# An antibody Fv against endolysin: a review of the interface

An arginine followed by two aspartates marked the site on the target, an endolysin, forming a charged loop just beyond a helix. The binder was an antibody Fv. All structures and binding effects described here were predicted by computation, and none was measured.

Target sequence: MKINQNGLDLLKRFEGVRLKPYLCPAGIATISIGCTYYPDGTKVRMTDPEISPARATEIFLNVLKHYESSVDSFTRDDITQNQFDALVSLSYNIGTGALKKSTLLKKVNADPNDKFIESQFLIWNKVNGVPVKGLTLRRQAESKLYFS

Starting design: VH: QVQLQQSDAELVKPGASVKISCKASGYRLTPRYTHWVKQKPEQGLEWIGYINEVLDLIKYNEKFKGKATLTADKSSSTAYMQLNSLTSEDSAVYFCKMKRFQYWGQGTTLTVSS VL: DIVMTQSQKFMSTSLGNRVSVTCKASQNINSSLAWFQQKPGQSPKTLIYSGTNRLSGVPDRFTGSGSGTDFTLTINNVQSEDLAEYFCQQISNALRTFGGGTKLEIK

Computed backbone of the complex, before any changes:
Amino acid sequence: MKINQNGLDLLKRFEGVRLKPYLCPAGIATISIGCTYYPDGTKVRMTDPEISPARATEIFLNVLKHYESSVDSFTRDDITQNQFDALVSLSYNIGTGALKKSTLLKKVNADPNDKFIESQFLIWNKVNGVPVKGLTLRRQAESKLYFS
Amino acid sequence: QVQLQQSDAELVKPGASVKISCKASGYRLTPRYTHWVKQKPEQGLEWIGYINEVLDLIKYNEKFKGKATLTADKSSSTAYMQLNSLTSEDSAVYFCKMKRFQYWGQGTTLTVSS
Amino acid sequence: DIVMTQSQKFMSTSLGNRVSVTCKASQNINSSLAWFQQKPGQSPKTLIYSGTNRLSGVPDRFTGSGSGTDFTLTINNVQSEDLAEYFCQQISNALRTFGGGTKLEIK
Repeated sequence: MKINQNGLDLLKRFEGVRLKPYLCPAGIATISIGCTYYPDGTKVRMTDPEISPARATEIFLNVLKHYESSVDSFTRDDITQNQFDALVSLSYNIGTGALKKSTLLKKVNADPNDKFIESQFLIWNKVNGVPVKGLTLRRQAESKLYFS
Repeated sequence: QVQLQQSDAELVKPGASVKISCKASGYRLTPRYTHWVKQKPEQGLEWIGYINEVLDLIKYNEKFKGKATLTADKSSSTAYMQLNSLTSEDSAVYFCKMKRFQYWGQGTTLTVSS
Repeated sequence: DIVMTQSQKFMSTSLGNRVSVTCKASQNINSSLAWFQQKPGQSPKTLIYSGTNRLSGVPDRFTGSGSGTDFTLTINNVQSEDLAEYFCQQISNALRTFGGGTKLEIK
């Protein structure tokens, strides 16, 4: 299963686009839309040259394949496209390992229409134990897409 | 495209066990939910269970607990179902299916005869 | 658990007609229903998932409708290759129960 435009729009809205290398909050060299490695598997370096918007898109879509594949393998076969897109967007931000172990994923696989899935999105809103408004807004948008 | 190849038909005596295989081919297929379904001649379909080796999850229909054992080999993209203590009630066609209901195996006919 | 009932076991029609196969759930399953086609001597083929979503490669003449407890698979302009048995399945909970099936015969 591959992400559709709704999920791509969410990711672009919340990740932003950078054409020059920068340091993410964790101190990791990053480029494009939150990408720390290139399609060939090499890591981004702070000394790397500026990339074109077309190259940024290419890097993003390639990196995104990992998250699409992971979410597809984690989830029951009958989730909707919007549910898949929401989970890919979340996984891109929190990591596939965190999603794999989450109560959110367990609830999705038990019943994808469980109303408590909303609150399970919303708990992923902290940096160093402190809620961050930007993450809360992102989780709310992702939850809204999930239930659309 | 992707095809699911199941093991050949089996004719066995009551009390025996069999192991049915389901192999994905033609494509790098990430292991995921593999479902097993039973169909008796001229009857409906029954869901047996699923296995997801990525999540270390196995779920059985209560009717098939102790009858069926689901396993998988991630390196060979092969899922297995073992049926134990066979009786004539186990004579059926058994299907595997994967990936959003898109891929069904061709079925494995099991005949349990005295 | 959730019982899926297909009240008509057999249906007979002519080429070009429109037919409707019905399926009723014993409790609300929202839109969590799939439809399958099984031609004689073949494995099942998925037509519709989540109530209304047609799989790629399924002809437009197959339409799923309904939600809650009452679901319908509609076949417009019936063709000779539509000779098959049609099953519904609830996918709302882990038990994944099937309807009893409806055999479509073409005169």

Numbering runs sequentially along each chain. Binder residues are labelled heavy-chain or light-chain, and unlabelled residues belong to the target. Each round began from the best design so far, called the template.

## 1. Light-chain 91

The first round put tryptophan in place of light-chain Ile91, a CDR-L3 residue that lay against Asp78 and hydrogen-bonded through its backbone to Arg76. Predicted binding was worse than the template's. The variant could not be placed reliably, perhaps because the indole was too bulky beside the loop.

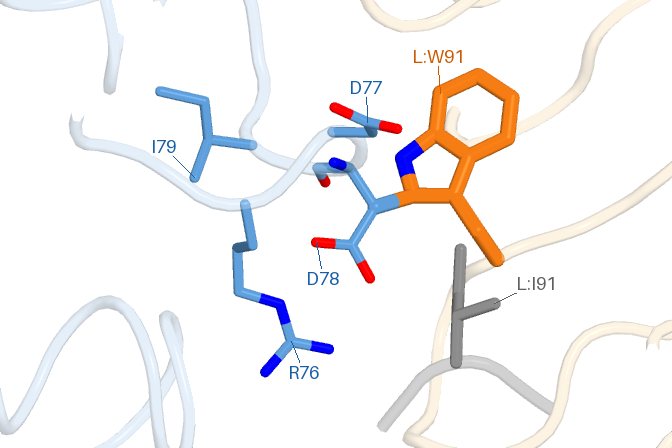
Tryptophan in place of light-chain Ile91 near Arg76 and Asp78, with the old side chain gray, the new one orange and target residues blue. The close-ups each come from a single predicted structure, whose polar contacts are dashed; the description keeps to bonds found in a majority of the models.

## 2. Heavy-chain 30 and 31

CDR-H1 received serine in place of heavy-chain Thr30 and valine in place of heavy-chain Pro31. Both had grazed Ser73, and the threonine also Ser69. The computed outcome was a loss. No dependable complex emerged, and such faint contacts did not explain why.

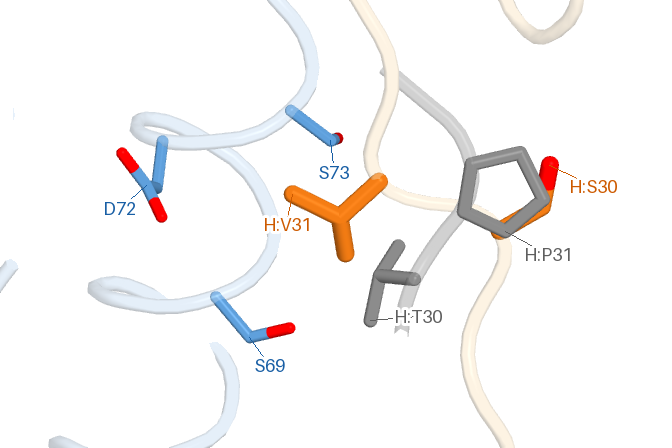
Serine and valine in place of heavy-chain Thr30 and Pro31, near Ser69, Asp72 and Ser73.

## 3. Light-chain 50 and 91

This round put tryptophan in place of light-chain Ser50, which brushed Asp78 and Thr80 from CDR-L2, and asparagine in place of light-chain Ile91, the partner of Arg76 and Asp78. The binder's hold was predicted to loosen. Its placement was uncertain, and either replacement may have disturbed the fit around Asp78.

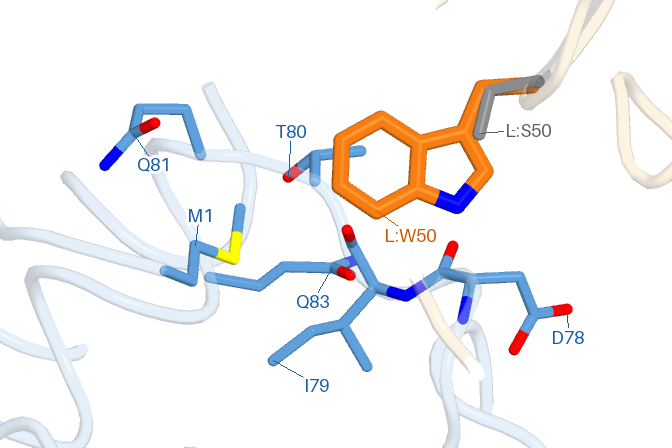
Tryptophan in place of light-chain Ser50, overlaid on the template's pose near Asp78 and Thr80.

## 4. Heavy-chain 57

Aspartate went in place of heavy-chain Leu57, a CDR-H2 residue without lasting target contact. The modelled grip was about the same, so the template stood. The aspartate also stayed clear of the target, which probably explained the tolerance.

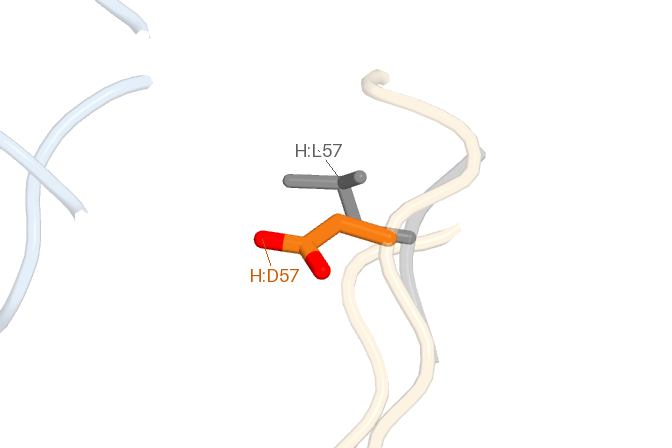
Aspartate in place of heavy-chain Leu57, with no target residue near enough to draw.

## 5. Heavy-chain 55 and 100

The replacements were isoleucine in place of heavy-chain Leu55 in CDR-H2 and glycine in place of heavy-chain Arg100 in CDR-H3. The leucine had rested on Phe74 and Lys100. The arginine had formed a salt bridge with Asp72, touched Met1 and hydrogen-bonded along Thr75 to Asp77. Predicted binding was judged better, and this variant became the template.

The isoleucine kept only Phe74, the glycine made no stable contact, and heavy-chain Phe101 left Asp77. However, heavy-chain Lys99 gained hydrogen bonds to Thr75 and the backbone of Asp72. A small, flexible glycine may have let that lysine settle in, though neither replacement was tested alone.

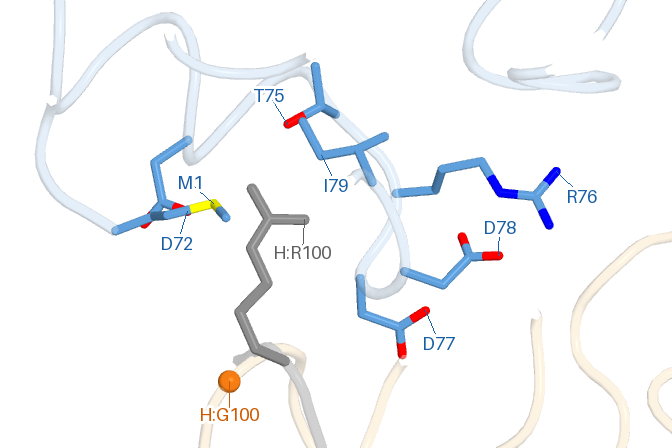
Glycine in place of heavy-chain Arg100, near Met1, Asp72, Thr75 and Asp77.

## 6. Heavy-chain 33

CDR-H1 received phenylalanine in place of heavy-chain Tyr33, which lay along Phe74, Thr75 and Arg76 and hydrogen-bonded to Asn109 and the Phe74 backbone. The computed result was a gain, and it was carried forward. The new ring sat against Thr75, Arg76 and Asn109 without those hydrogen bonds. Possibly they had never repaid the cost of stripping water from the hydroxyl.

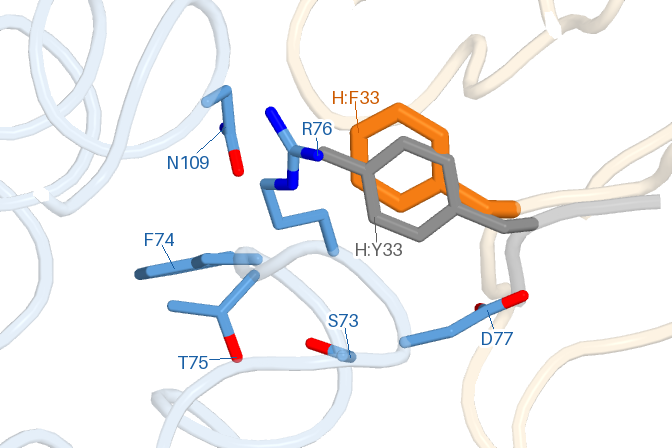
Phenylalanine in place of heavy-chain Tyr33, near Thr75, Arg76 and Asn109.

## 7. Heavy-chain 33 and 35, light-chain 49

This round combined arginine in place of heavy-chain Phe33, tyrosine in place of heavy-chain His35 and serine in place of light-chain Tyr49. The phenylalanine had covered Thr75, Arg76 and Asn109, the histidine had grazed Asp77, and the framework tyrosine had made no regular contact. The hold was expected to loosen, and the template stayed.

Both new heavy-chain residues engaged Asp77, the arginine by a salt bridge, while the serine remained free. The binder shifted, losing the salt bridges from heavy-chain Arg32 to Asp72 and heavy-chain Lys97 to Asp77, plus a hydrogen bond to Lys100. The new contacts apparently came at the expense of established ones.

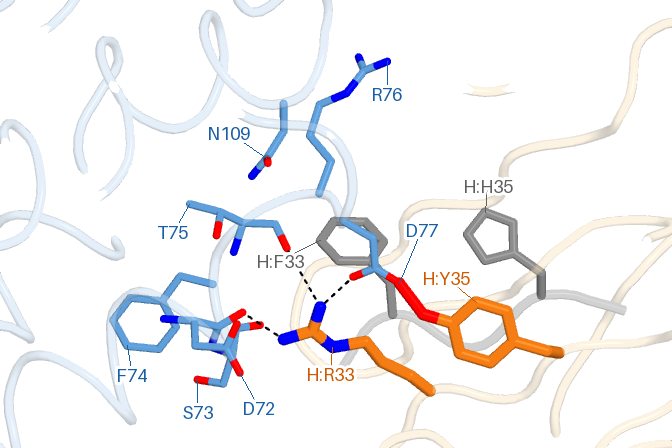
Arginine and tyrosine in place of heavy-chain Phe33 and His35, near Asp72, Thr75 and Asp77.

## 8. Heavy-chain 57, light-chain 93 and 94

Aspartate returned in place of heavy-chain Leu57, which now brushed Asn109. With it, CDR-L3 received serine in place of light-chain Asn93, which skimmed Arg76, and valine in place of light-chain Ala94, which had no regular partner. This binder was predicted to grip better and became the template. None of the new residues steadily touched the target, so contacts did not explain the gain.

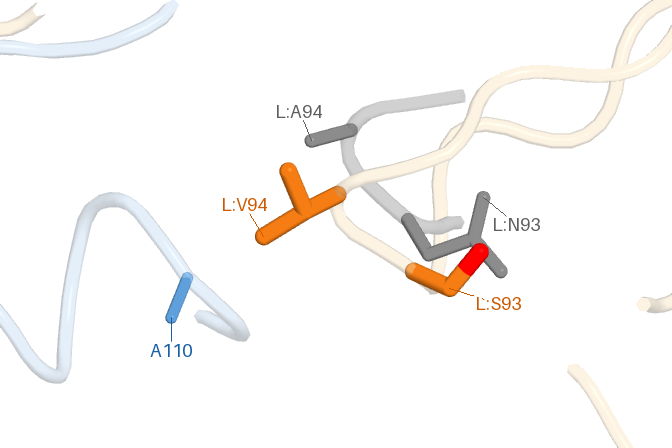
Serine and valine in place of light-chain Asn93 and Ala94, near Ala110.

## 9. Light-chain 32

Phenylalanine went in place of light-chain Ser32, which lightly met Asp78 and Asn113 from CDR-L1. Modelled binding was worse than the template's. The ring lay against Pro112 and Asn113, while contact with Ser73 passed from heavy-chain Arg32 to heavy-chain Thr30. Bulk at one edge may have unsettled the other.

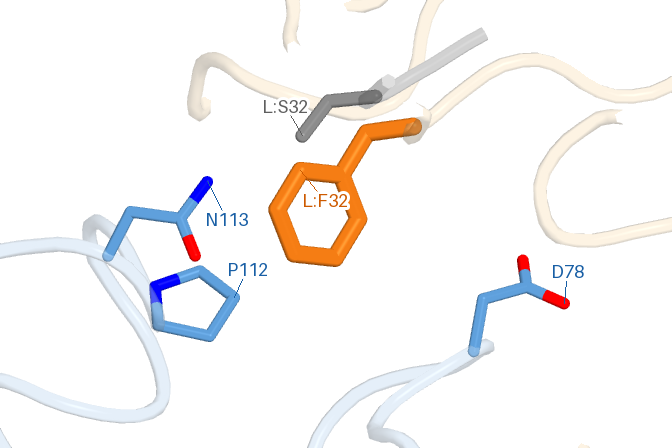
Phenylalanine in place of light-chain Ser32, near Asp78, Pro112 and Asn113.

## 10. Heavy-chain 28 and 31, light-chain 92

Threonine went in place of heavy-chain Arg28 and serine in place of heavy-chain Pro31, neither then in steady contact. Asparagine went in place of light-chain Ser92, which grazed Arg76, Ala110 and Asp111. The predicted outcome was a loss. Contacts at those positions were unchanged, but heavy-chain Arg32 lost its salt bridge to Asp72, perhaps outweighing new packing between heavy-chain Phe33 and the target's Phe74.

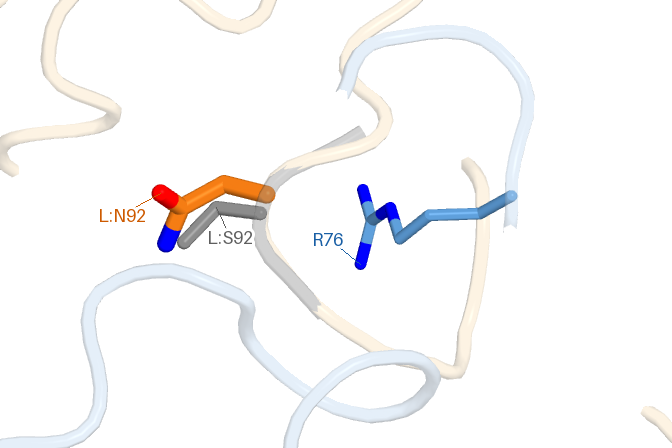
Asparagine in place of light-chain Ser92, near Arg76.

## 11. Heavy-chain 32, light-chain 30 and 92

This round put leucine in place of heavy-chain Arg32, the partner of Asp72 and Ser73. It added histidine in place of light-chain Asn30, which skimmed Asn113, and asparagine in place of the lightly engaged light-chain Ser92. The computed hold loosened.

Both new light-chain residues reached Asn113, but the leucine found no partner and heavy-chain Lys99 lost its packing against Thr75. Contacts at the rim probably could not make up for the missing salt bridge.

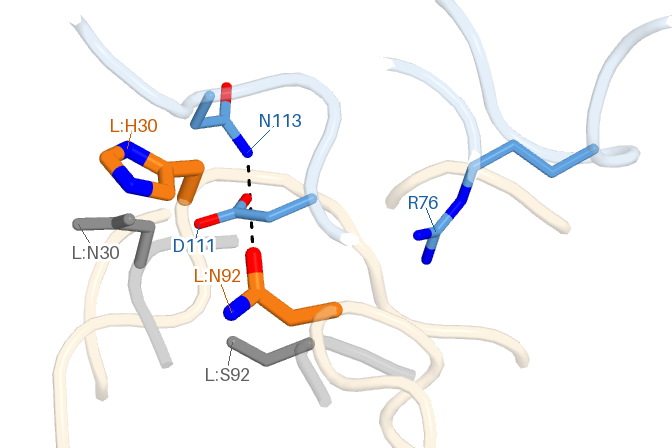
Asparagine and histidine in place of light-chain Ser92 and Asn30, near Arg76, Asp111 and Asn113.

## 12. Heavy-chain 54, light-chain 49 and 92

Phenylalanine went in place of heavy-chain Val54, which touched Phe74 and hydrogen-bonded through its backbone to Lys100. Alongside came serine in place of light-chain Tyr49, by now against Asp78, and phenylalanine in place of the peripheral light-chain Ser92. This binder was predicted to grip far worse. No trustworthy arrangement was found, leaving crowding by the new rings and lost Asp78 packing as possible causes.

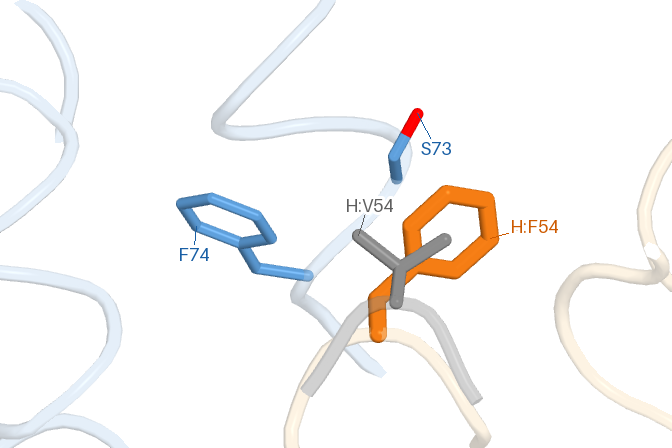
Phenylalanine in place of heavy-chain Val54, near Ser73 and Phe74.

## 13. Heavy-chain 33 and 52, light-chain 32

This round put arginine in place of heavy-chain Asn52, which hydrogen-bonded to the Ser73 backbone. It also revisited tyrosine in place of heavy-chain Phe33, beside Arg76, and phenylalanine in place of light-chain Ser32, near Asn113. Predicted binding was judged far worse, and the binding geometry was unresolved. Both aromatic residues had already been disfavored individually, and arginine may have been too long for the asparagine's role.

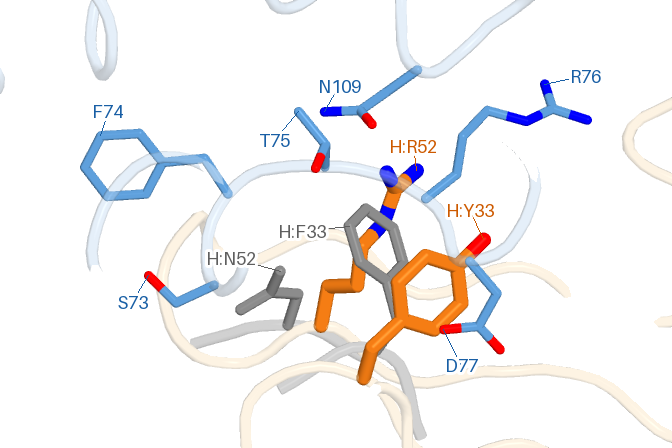
Tyrosine and arginine in place of heavy-chain Phe33 and Asn52, near Ser73, Arg76 and Asn109.

## 14. Heavy-chain 32 and 99, light-chain 91

Isoleucine went in place of heavy-chain Arg32 and leucine in place of heavy-chain Lys99. Both old residues had formed salt bridges with Asp72, and the lysine also lay along Thr75 to Asp77. Glutamine went in place of light-chain Ile91, beside Arg76 and Asp78. The computed outcome was a large loss, with no reliable placement. Removing both positive charges from beside Asp72 was a plausible cause, although it was not isolated.

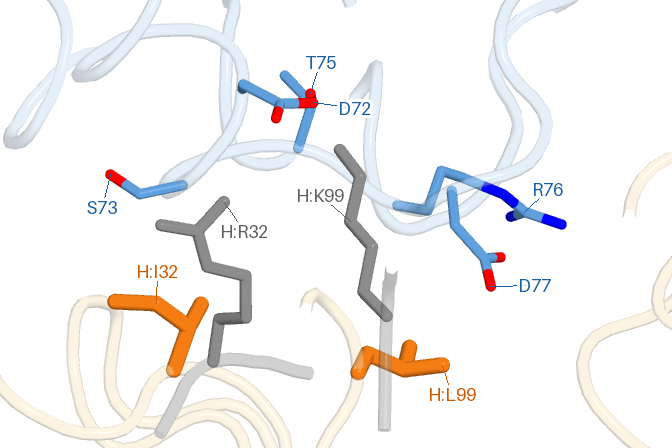
Leucine and isoleucine in place of heavy-chain Lys99 and Arg32, near Asp72, Thr75 and Asp77.

## The resulting design

The round 8 template was the best overall, with far better predicted binding than the start and a moderately confident interface. It carried heavy-chain Phe33, Ile55, Asp57 and Gly100, together with light-chain Ser93 and Val94.

Final design: VH: QVQLQQSDAELVKPGASVKISCKASGYRLTPRFTHWVKQKPEQGLEWIGYINEVIDDIKYNEKFKGKATLTADKSSSTAYMQLNSLTSEDSAVYFCKMKGFQYWGQGTTLTVSS VL: DIVMTQSQKFMSTSLGNRVSVTCKASQNINSSLAWFQQKPGQSPKTLIYSGTNRLSGVPDRFTGSGSGTDFTLTINNVQSEDLAEYFCQQISSVLRTFGGGTKLEIK

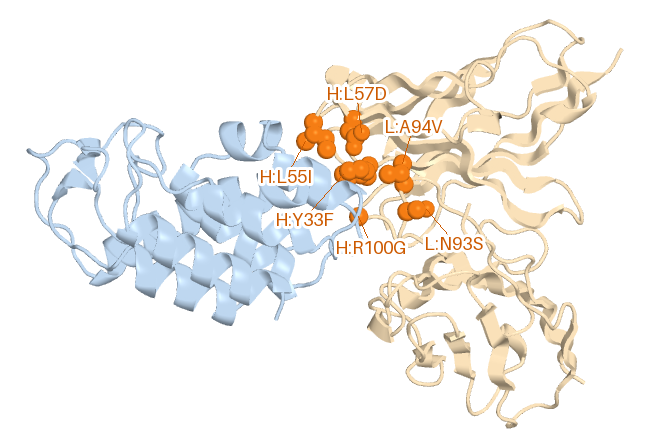
The final complex, with the target pale blue, the binder pale orange and side chains changed from the start as orange spheres.

## What the predictions favored

The predictions favored positive charges facing the target's acids: heavy-chain Arg32 and Lys99 at Asp72, and heavy-chain Lys97 at Asp77. Against Thr75, Arg76 and Asn109, they preferred phenylalanine to tyrosine at heavy-chain 33. Compact aliphatic residues at heavy-chain 54 and 55 covered Phe74, while the short amide of heavy-chain Asn52 met the Ser73 backbone. Light-chain Tyr49 and Ile91 packed around Asp78, whose backbone hydrogen-bonded to light-chain Ser50.

They disfavored large rings at light-chain 32 and 91, and combinations that gave up the salt bridge between heavy-chain Arg32 and the target's Asp72. Extra contacts were a poor guide, since variants that reached Asn113 or engaged Asp77 further were predicted to bind worse when existing contacts were lost.